# Shaping a nanobody against a DUF4279 protein

A tryptophan near the amino terminus marked one side of the binding site on the target, a DUF4279 domain-containing protein from Gimesia. Beside it ran a largely hydrophobic β-strand with exposed backbone groups. The binder was a 124-residue nanobody, numbered sequentially rather than by an antibody convention.

Target sequence: MSTTNWCEIYVDGNISCQALAEEVIAITNAKNAHSYNGRRWEVSTTVLSIDVERNQNQKYSSIWSRISAWWRNEKVADDEFLFYPLVISAEPNHESVYKEYKDLIAQIIQRIKCLGLRFALVADFEVE

Starting nanobody: QVQLVESGGGSVQAGGSLRLSCAASGSVSLSGLAAWFRQAPGKGREGVAVIFKGTYYADAVKGRFTISQDNAKNTLYLQMNSLKPEDTAMYYCAAPRGGDVVINLLGEVGYAYWGQGTQVTVSS

Here is the predicted structure of the unmutated complex.
């Protein structure tokens, strides 16, 4: 199977988009990072390109809709990670850095776990 | 308890078409990330098509199969055209569960909910 080795990490918990981007910058040792209105961070190195941004998916259109769902005792959908507030999108810059790219993604996941955050990783490559 | 129920399988001649459906109940949503897998006798289960923001297909079915969804009915579809004997398999609908999950789009990793399957048999 031919892949482009992209992944997305959906993140939920007590962390801002800026704080998560700062963790990514530190892990990747990035020297080139740009913020767009504090809602999206572009991080790049010789190994990978990463976006850290607020998730645009909306399950409920308002706080009242969310409160109403709780009052009706509605079950939480098992794919709820698609509505986590933050998303890290990553892809490697070149095939020659594929191993280092995967190692950096693993380090990002481990840091997310250490911070006590919830996550889901979706990838077009096999993850160990 | 999650129930995924596939339907629409059957026997067809090579070159024919079938449309598979998968209905979900319980807490599972087929409007997000959802997939079709297949398993031929004596072989492992392999990814066929996935819908996740866009669509993804195994090379063997690209251009012949189309995955789609109807969010109002919480139903997933697989339109199978130009069927070949090699497409003969049990076809399964699959979906991930939420939270602390790692999902390989066309691989089995991350898919926690599976239907019982619907048989597709393509004769030459």
């Amino acid at each position: 199977m031919s892949t482009t080795n992209w992944c997305e990490i959906y993140v939920d918990g007590n962390i801002s988009c800026q704080a998560l981007a700062e963790e990514v910058i530190a892990i990747t040792n990035a020297k080139n990072a740009h913020s767009y209105n504090g809602r999206r961070w572009e991080v790049s190195t010789t190994v990978l390109s990463i976006d850290v941004e607020r998730n645009q998916n909306q399950k409920y259109s308002s706080i009242w809709s969310r409160i109403s769902a709780w009052w009706r005792n509605e079950k939480v959908a098992d794919d709820e990670f698609l509505f986590y507030p933050l998303v890290i999108s990553a892809e490697p810059n070149h095939e020659s850095v594929y191993k280092e790219y995967k190692d950096l993604i693993a380090q990002i996941i481990q840091r997310i776990k250490c911070l006590g955050l919830r996550f889901a990783l979706v990838a077009d490559f096999e993850v160990e | 308890q999650v129930q995924l129920v596939e339907s629409g399988g059957g026997s067809v001649q090579a070159g024919g078409s079938l449309r598979l459906s998968c209905a979900a109940s319980g807490s599972v949503s087929l409007s997000g990330l959802a997939a079709w897998f297949r398993q031929a006798p004596g072989k492992g289960r392999e990814g066929v098509a996935v819908i996740f923001k866009g669509t993804y297909y195994a090379d063997a079915v690209k251009g012949r199969f189309t995955i789609s969804q109807d969010n109002a009915k919480n139903t997933l579809y697989l339109q199978m055209n130009s069927l070949k004997p090699e497409d003969t398999a049990m076809y399964y609908c699959a979906a991930p569960r939420g939270g602390d999950v790692v999902i390989n789009l066309l691989g089995e990793v991350g898919y926690a909910y599976w239907g019982q399957g619907t048989q597709v048999t393509v004769s030459s």

Every structure and every effect on binding described here came from computation, not experiment.

In the starting model, the nanobody's CDR3 paired with the target strand through backbone hydrogen bonds to Phe119, Leu121 and Ala123. CDR2 covered target Trp6 and reached Glu8 and Tyr10, while CDR1 touched target Ala77, Asp78 and Val122. Each design was built from and compared with the reference, the best sequence up to that point.

## Design 1: D100G

The predicted outcome of D100G for engagement of the target was a loss. Asp100, in CDR3, had rested against target Phe119 and hydrogen-bonded to its backbone. Glycine only grazed Phe119 and Ala120, suggesting that the side chain helped to anchor this end of the paired strand. The starting nanobody remained the reference.

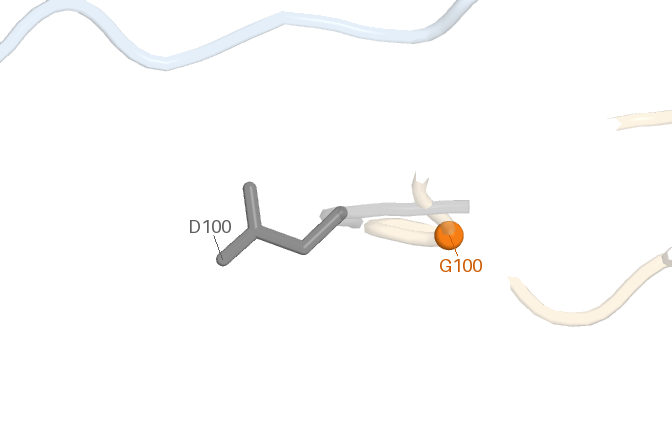
D100G, with the old binder laid onto the new pose and no target residue near enough to draw; close-ups show old side chains in gray, new ones in orange and target residues in blue. Dashes in these pictures mark polar contacts in a single prediction; the text goes by what most predictions agree on, which may be fewer bonds.

## Design 2: V101G/L106W

Binding after V101G/L106W, both in CDR3, was predicted to be stronger. Val101 had leaned on target Ala120 and bonded to the Leu121 backbone; glycine paired with both Phe119 and Leu121. Trp106 reached target Asp124, whereas leucine had made no steady contact.

Binder Asp100 also exchanged its backbone pairing with Phe119 for a hydrogen bond to target Tyr84 and a salt bridge to Arg118. Glycine may have let the loop settle differently while the indole added surface, but their contributions could not be separated. Both were carried into the new reference.

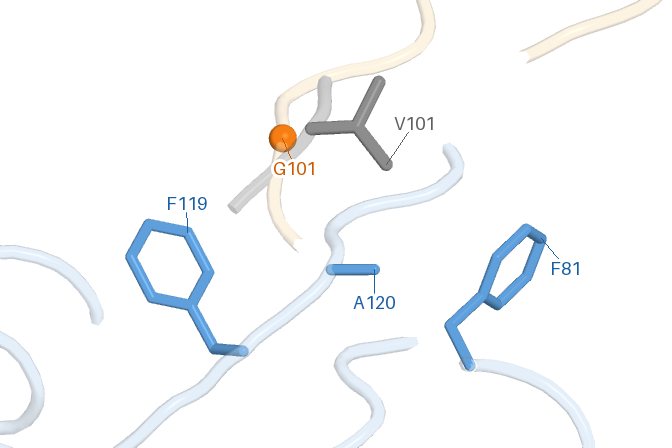
V101G beside target Phe81, Phe119 and Ala120.

## Design 3: V102M

The modeled complex suggested that V102M left binding about the same. Valine had touched target Leu121, and the longer methionine also reached Phe119 and Val127. This gain was perhaps offset by the loss of the binder's salt bridge to Arg118 and two hydrogen bonds to target Asp78. Valine was retained.

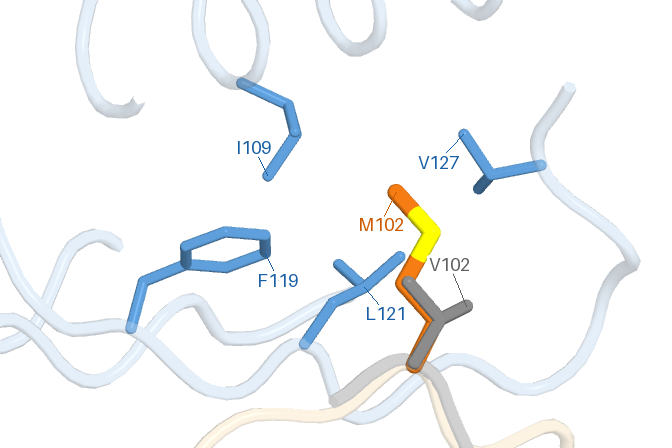
V102M with target Ile109, Phe119, Leu121 and Val127.

## Design 4: S27K/G99Y

What S27K/G99Y did to predicted binding was leave it essentially as it was. In CDR1, Lys27 replaced serine's hydrogen bond to target Asp78 with backbone bonding and packing. In CDR3, Tyr99 merely brushed the target around Phe81, as glycine had, and binder Asp100 lost its bonds to Tyr84 and Arg118. Neither substitution was kept.

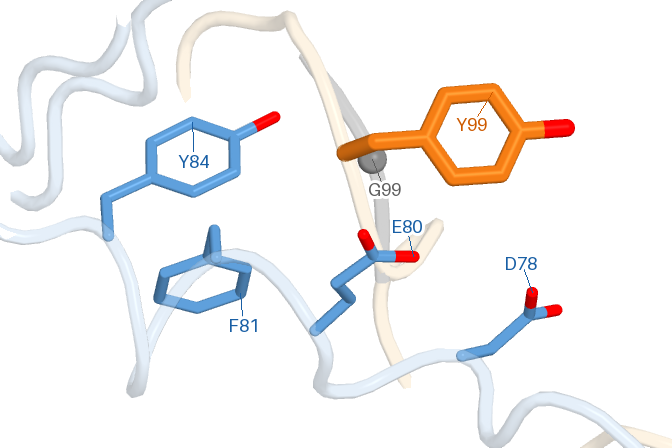
G99Y near target Asp78, Glu80, Phe81 and Tyr84.

## Design 5: Y56I/V102F

For Y56I/V102F, the computed outcome was a loss of engagement. Tyr56 in CDR2 had lain against target Trp6, which isoleucine scarcely reached. Phe102 extended valine's Leu121 contact to target Ile109 and Phe119, but the salt bridge to Arg118 disappeared. Poorer coverage of the tryptophan was one plausible cause, although neither change was tested alone. The reference stood.

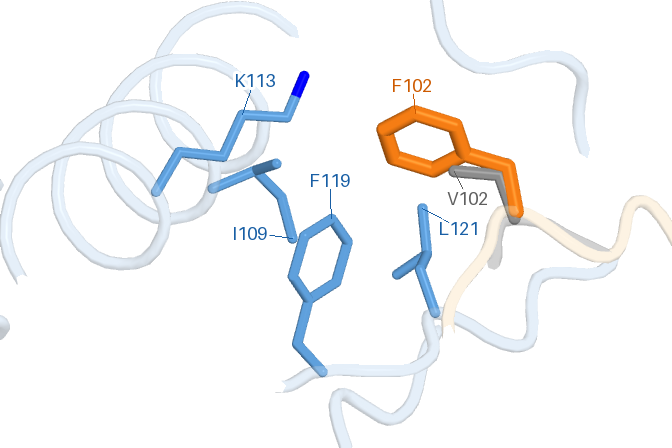
V102F among target Ile109, Lys113, Phe119 and Leu121.

## Design 6: D100M

Binding after D100M was predicted to be much weaker. Aspartate had engaged target Tyr84, Arg118 and Phe119, whereas methionine only skimmed Phe119 and Ala120. A nonpolar chain was probably a poor partner for the hydroxyl and guanidinium groups there, and it was discarded.

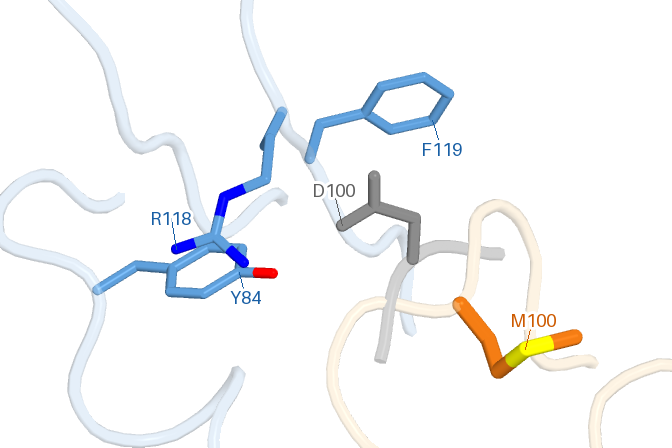
D100M with target Tyr84, Arg118 and Phe119.

## Design 7: G98I

The model indicated that G98I loosened binding. Gly98 in CDR3 had made backbone hydrogen bonds with target Asp78, Glu80 and Phe81. Isoleucine instead pressed against the acidic residues 78 to 80, and binder Leu33 and Asp100 lost contacts too. A side chain apparently prevented the close approach of the backbones, so glycine stayed.

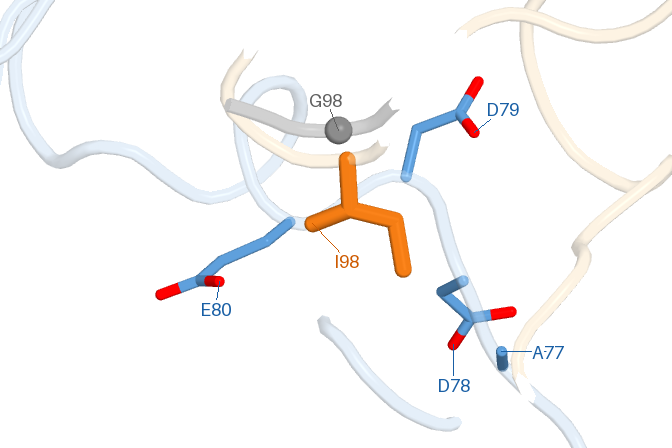
G98I near target Ala77, Asp78, Asp79 and Glu80, with the old binder laid onto the new pose.

## Design 8: D100E

D100E left computed binding about where it was. Glutamate still lay against target Arg118 and Phe119, though without aspartate's salt bridge or its hydrogen bond to Tyr84. Retaining a negative charge near the arginine therefore seemed to matter more than either particular bond. The reference kept aspartate.

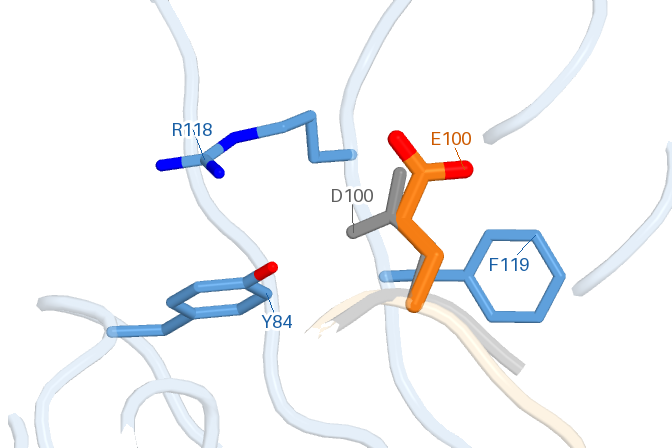
D100E alongside target Tyr84, Arg118 and Phe119.

## Design 9: L33A/G98Y

The predicted outcome of L33A/G98Y was a large loss. Leu33 in CDR1 had contacted target Val122, and Gly98 had bonded to the target backbone around Glu80. The variant could not be placed reliably, so its contacts offered no explanation. Lost packing and added crowding were both possible, and neither substitution was adopted.

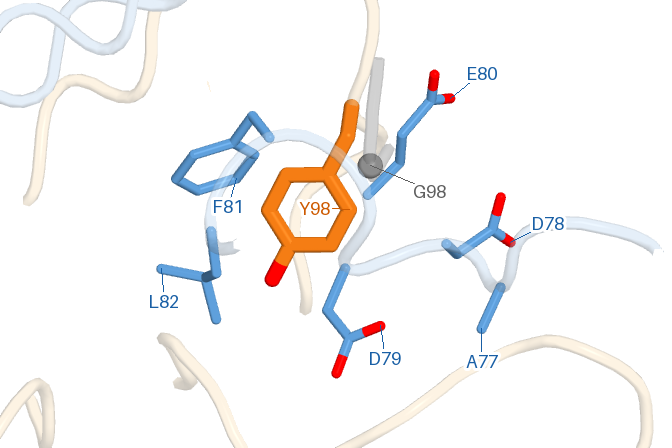
G98Y laid onto the earlier design's pose, near target Ala77 through Leu82.

## Design 10: G99P/G101R

Modeled binding after G99P/G101R was far weaker. Pro99 touched target Asp78 and Arg118, making more contact than glycine had, but Arg101 kept only the Leu121 backbone pairing. Binder Asp100 left Tyr84 and its packing on Arg118, and paired with Phe119 instead. Replacing two flexible glycines may have distorted CDR3 beyond what a few new contacts could repay. The reference was unchanged.

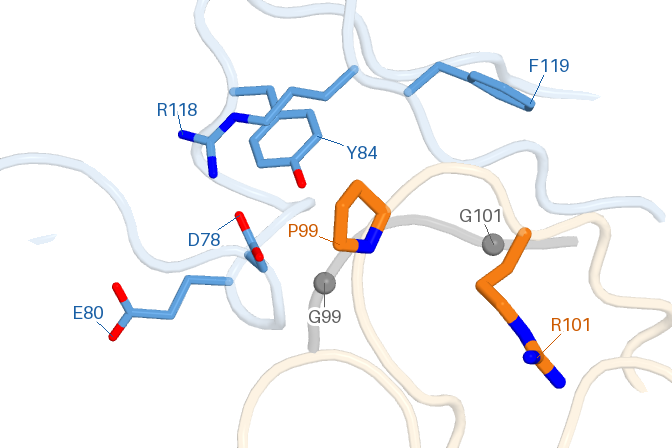
G99P/G101R with target Asp78, Glu80, Tyr84, Arg118 and Phe119.

## Design 11: F52L/L105V

According to the model, F52L/L105V loosened the nanobody's hold. Leu52 in CDR2 kept phenylalanine's contacts with target Trp6 and Val122 and gained Glu8, but lost Tyr10 and Leu82. Val105 in CDR3 preserved its backbone bond to Ala123 yet no longer reached Val122, nor did binder Leu33. The smaller pair probably underfilled this hydrophobic patch, despite a new hydrogen bond from binder Asn104 to target Glu126. Both were dropped.

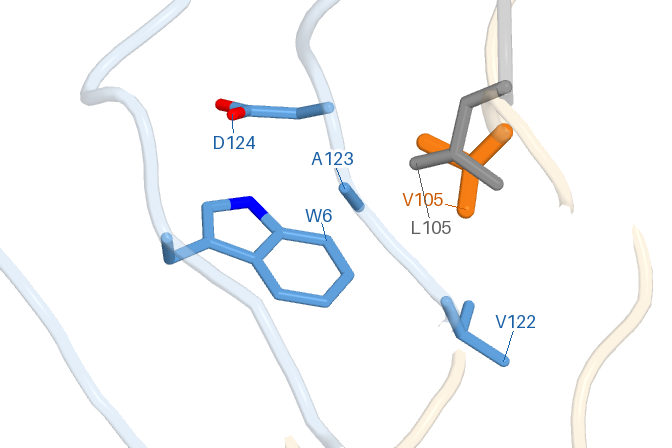
L105V beside target Trp6, Val122, Ala123 and Asp124.

## Design 12: D100F/G101R

What D100F/G101R did to expected binding was weaken it greatly. Phe100 kept none of aspartate's steady contacts. Arg101 touched target Phe119 and bonded to its backbone, but glycine's strand pairing was gone, as was the contact between binder Val102 and target Leu121. Removing an acid while adding a base near target Arg118 was plausibly unfavorable, and the pair was set aside.

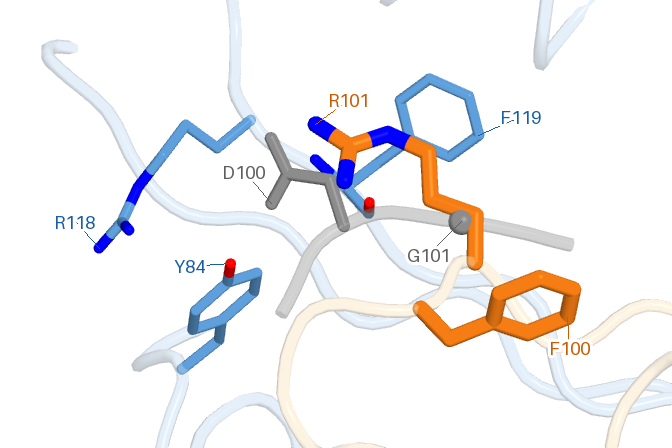
D100F/G101R near target Tyr84, Arg118 and Phe119.

## Design 13: D100S/I103L

The computed result of D100S/I103L was poorer engagement. Serine bonded to the backbone of target Phe119 but gave up Tyr84 and Arg118. Leu103 maintained backbone pairing with target Leu121 and Ala123 while losing isoleucine's packing on Phe81 and Val122. Either the missing charge or the altered branching could have been responsible, and the reference was retained.

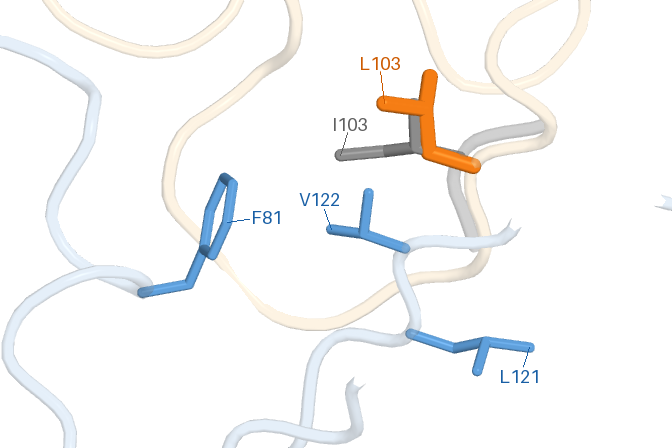
I103L with target Phe81, Leu121 and Val122.

## Design 14: L33Y

Binding after L33Y was predicted to be far weaker. Tyrosine met target Phe81 in place of Val122, and binder Leu105 lost its contact with target Asp124. These modest changes did not fully explain so large a decline, although the ring may have been too bulky. Leucine remained.

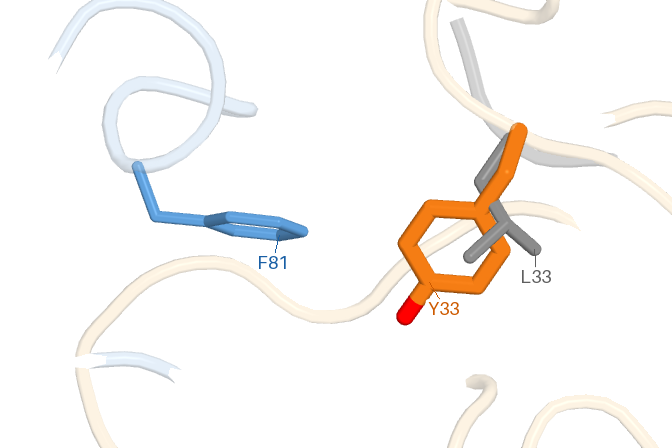
L33Y next to target Phe81, with the old binder laid onto the new pose.

## Design 15: D100L

The modeled complex suggested that D100L loosened binding severely. Leucine, though similar to aspartate in shape, lost target Tyr84 and Arg118 and hardly touched Phe119 or Ala120. Binder Gly101 also lost its backbone bond to Phe119. As with methionine, the absent carboxylate was the likely cause, and aspartate stayed.

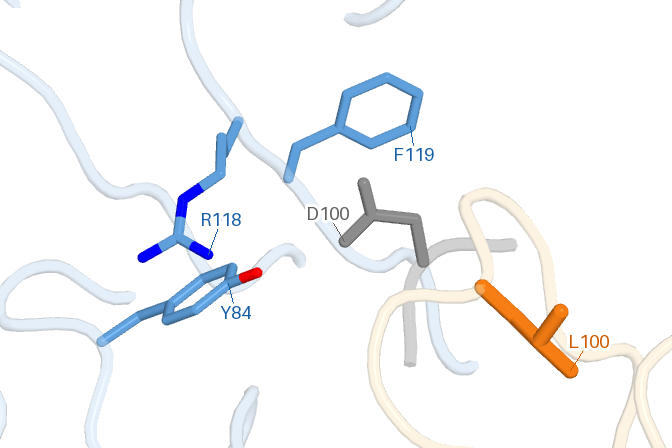
D100L with target Tyr84, Arg118 and Phe119.

## Design 16: G98E

G98E weakened predicted binding. Glutamate held no lasting contact where glycine had made backbone bonds, and the binder also lost interactions with target Asp78, Arg118 and Val122. Repulsion from the acidic target segment may have contributed, but the similar result with isoleucine pointed to a lack of room. Glycine was kept.

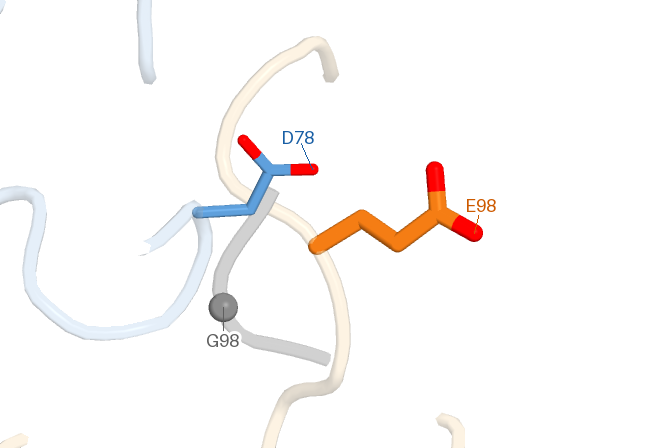
G98E near target Asp78, with the old binder laid onto the new pose.

## Design 17: V102I

The predicted outcome of V102I was an improvement. Isoleucine rested on target Leu121 just as valine had, and binder Gly98 lost its backbone bond to Asp78, so the contacts did not explain the gain. One extra carbon may have filled the hydrophobic surface better while preserving the β-branching that suits a strand. This design became the reference.

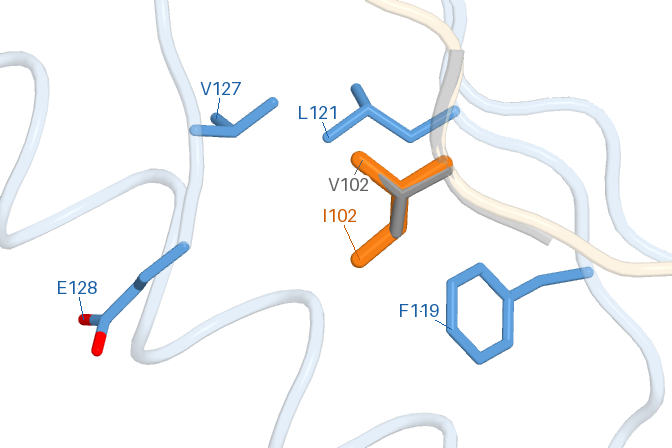
V102I among target Phe119, Leu121, Val127 and Glu128.

## Design 18: N104Y

Binding after N104Y was computed to be stronger. Asparagine, in CDR3, had only brushed target residues 123 to 126, whereas tyrosine packed against Asp124, Phe125 and Glu126. Its broad ring probably covered the loop beyond the strand, with a hydroxyl compatible with the polar surroundings. The substitution was kept.

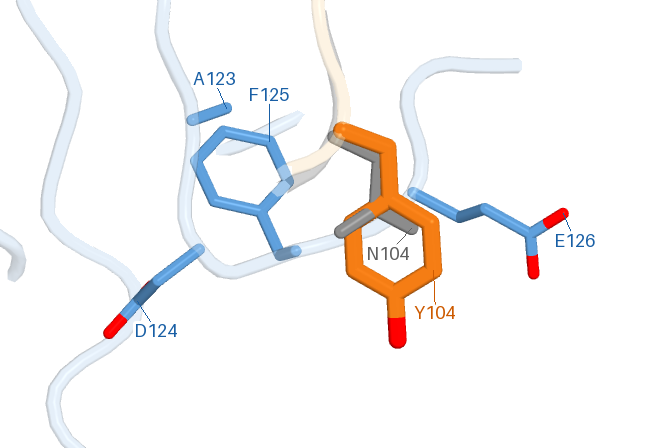
N104Y against target Ala123, Asp124, Phe125 and Glu126.

## What the target asked of a binder

The best design overall carried V101G/V102I/N104Y/L106W. It was predicted to bind far better than the starting nanobody, with a confidently modeled interface.

Final nanobody: QVQLVESGGGSVQAGGSLRLSCAASGSVSLSGLAAWFRQAPGKGREGVAVIFKGTYYADAVKGRFTISQDNAKNTLYLQMNSLKPEDTAMYYCAAPRGGDGIIYLWGEVGYAYWGQGTQVTVSS

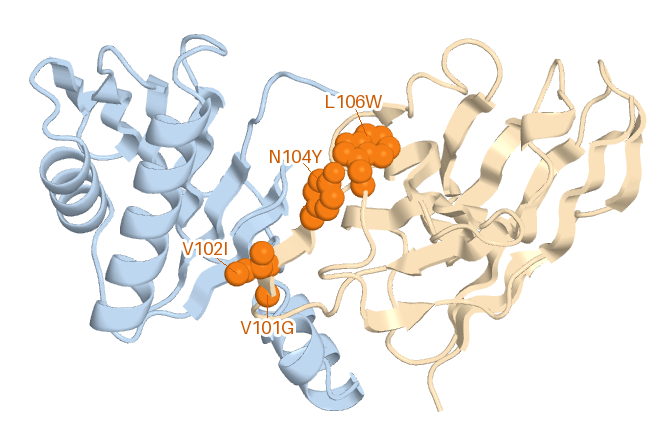
The final complex, with the target in pale blue, the binder in pale orange and side chains that differ from the start as orange spheres.

The predictions favored a CDR3 that extended the target's sheet, with binder Gly101, Ile103 and Leu105 bonding to the backbone of target Phe119, Leu121 and Ala123. At one end, binder position 98 was best left as glycine, and position 100 called for an acid near target Arg118 and Tyr84, even though the final model showed no salt bridge there.

Along the strand, they favored isoleucine at binder position 102, over target Leu121 and Val127, and an aromatic ring at 104, over Asp124 to Glu126. Trp106 added contact with target Met1 and Asp124, although its benefit was seen only together with Gly101. Binder Leu33, Phe52, Tyr56, Ile103 and Leu105 covered the hydrophobic face formed by target Trp6, Phe81 and Val122, while Lys53 paired with target Glu8.

The predictions argued against side chains at binder position 98, nonpolar residues at 100 and tyrosine at 33. On the less certain evidence of paired substitutions, they also disfavored arginine at 101 and smaller side chains around target Trp6.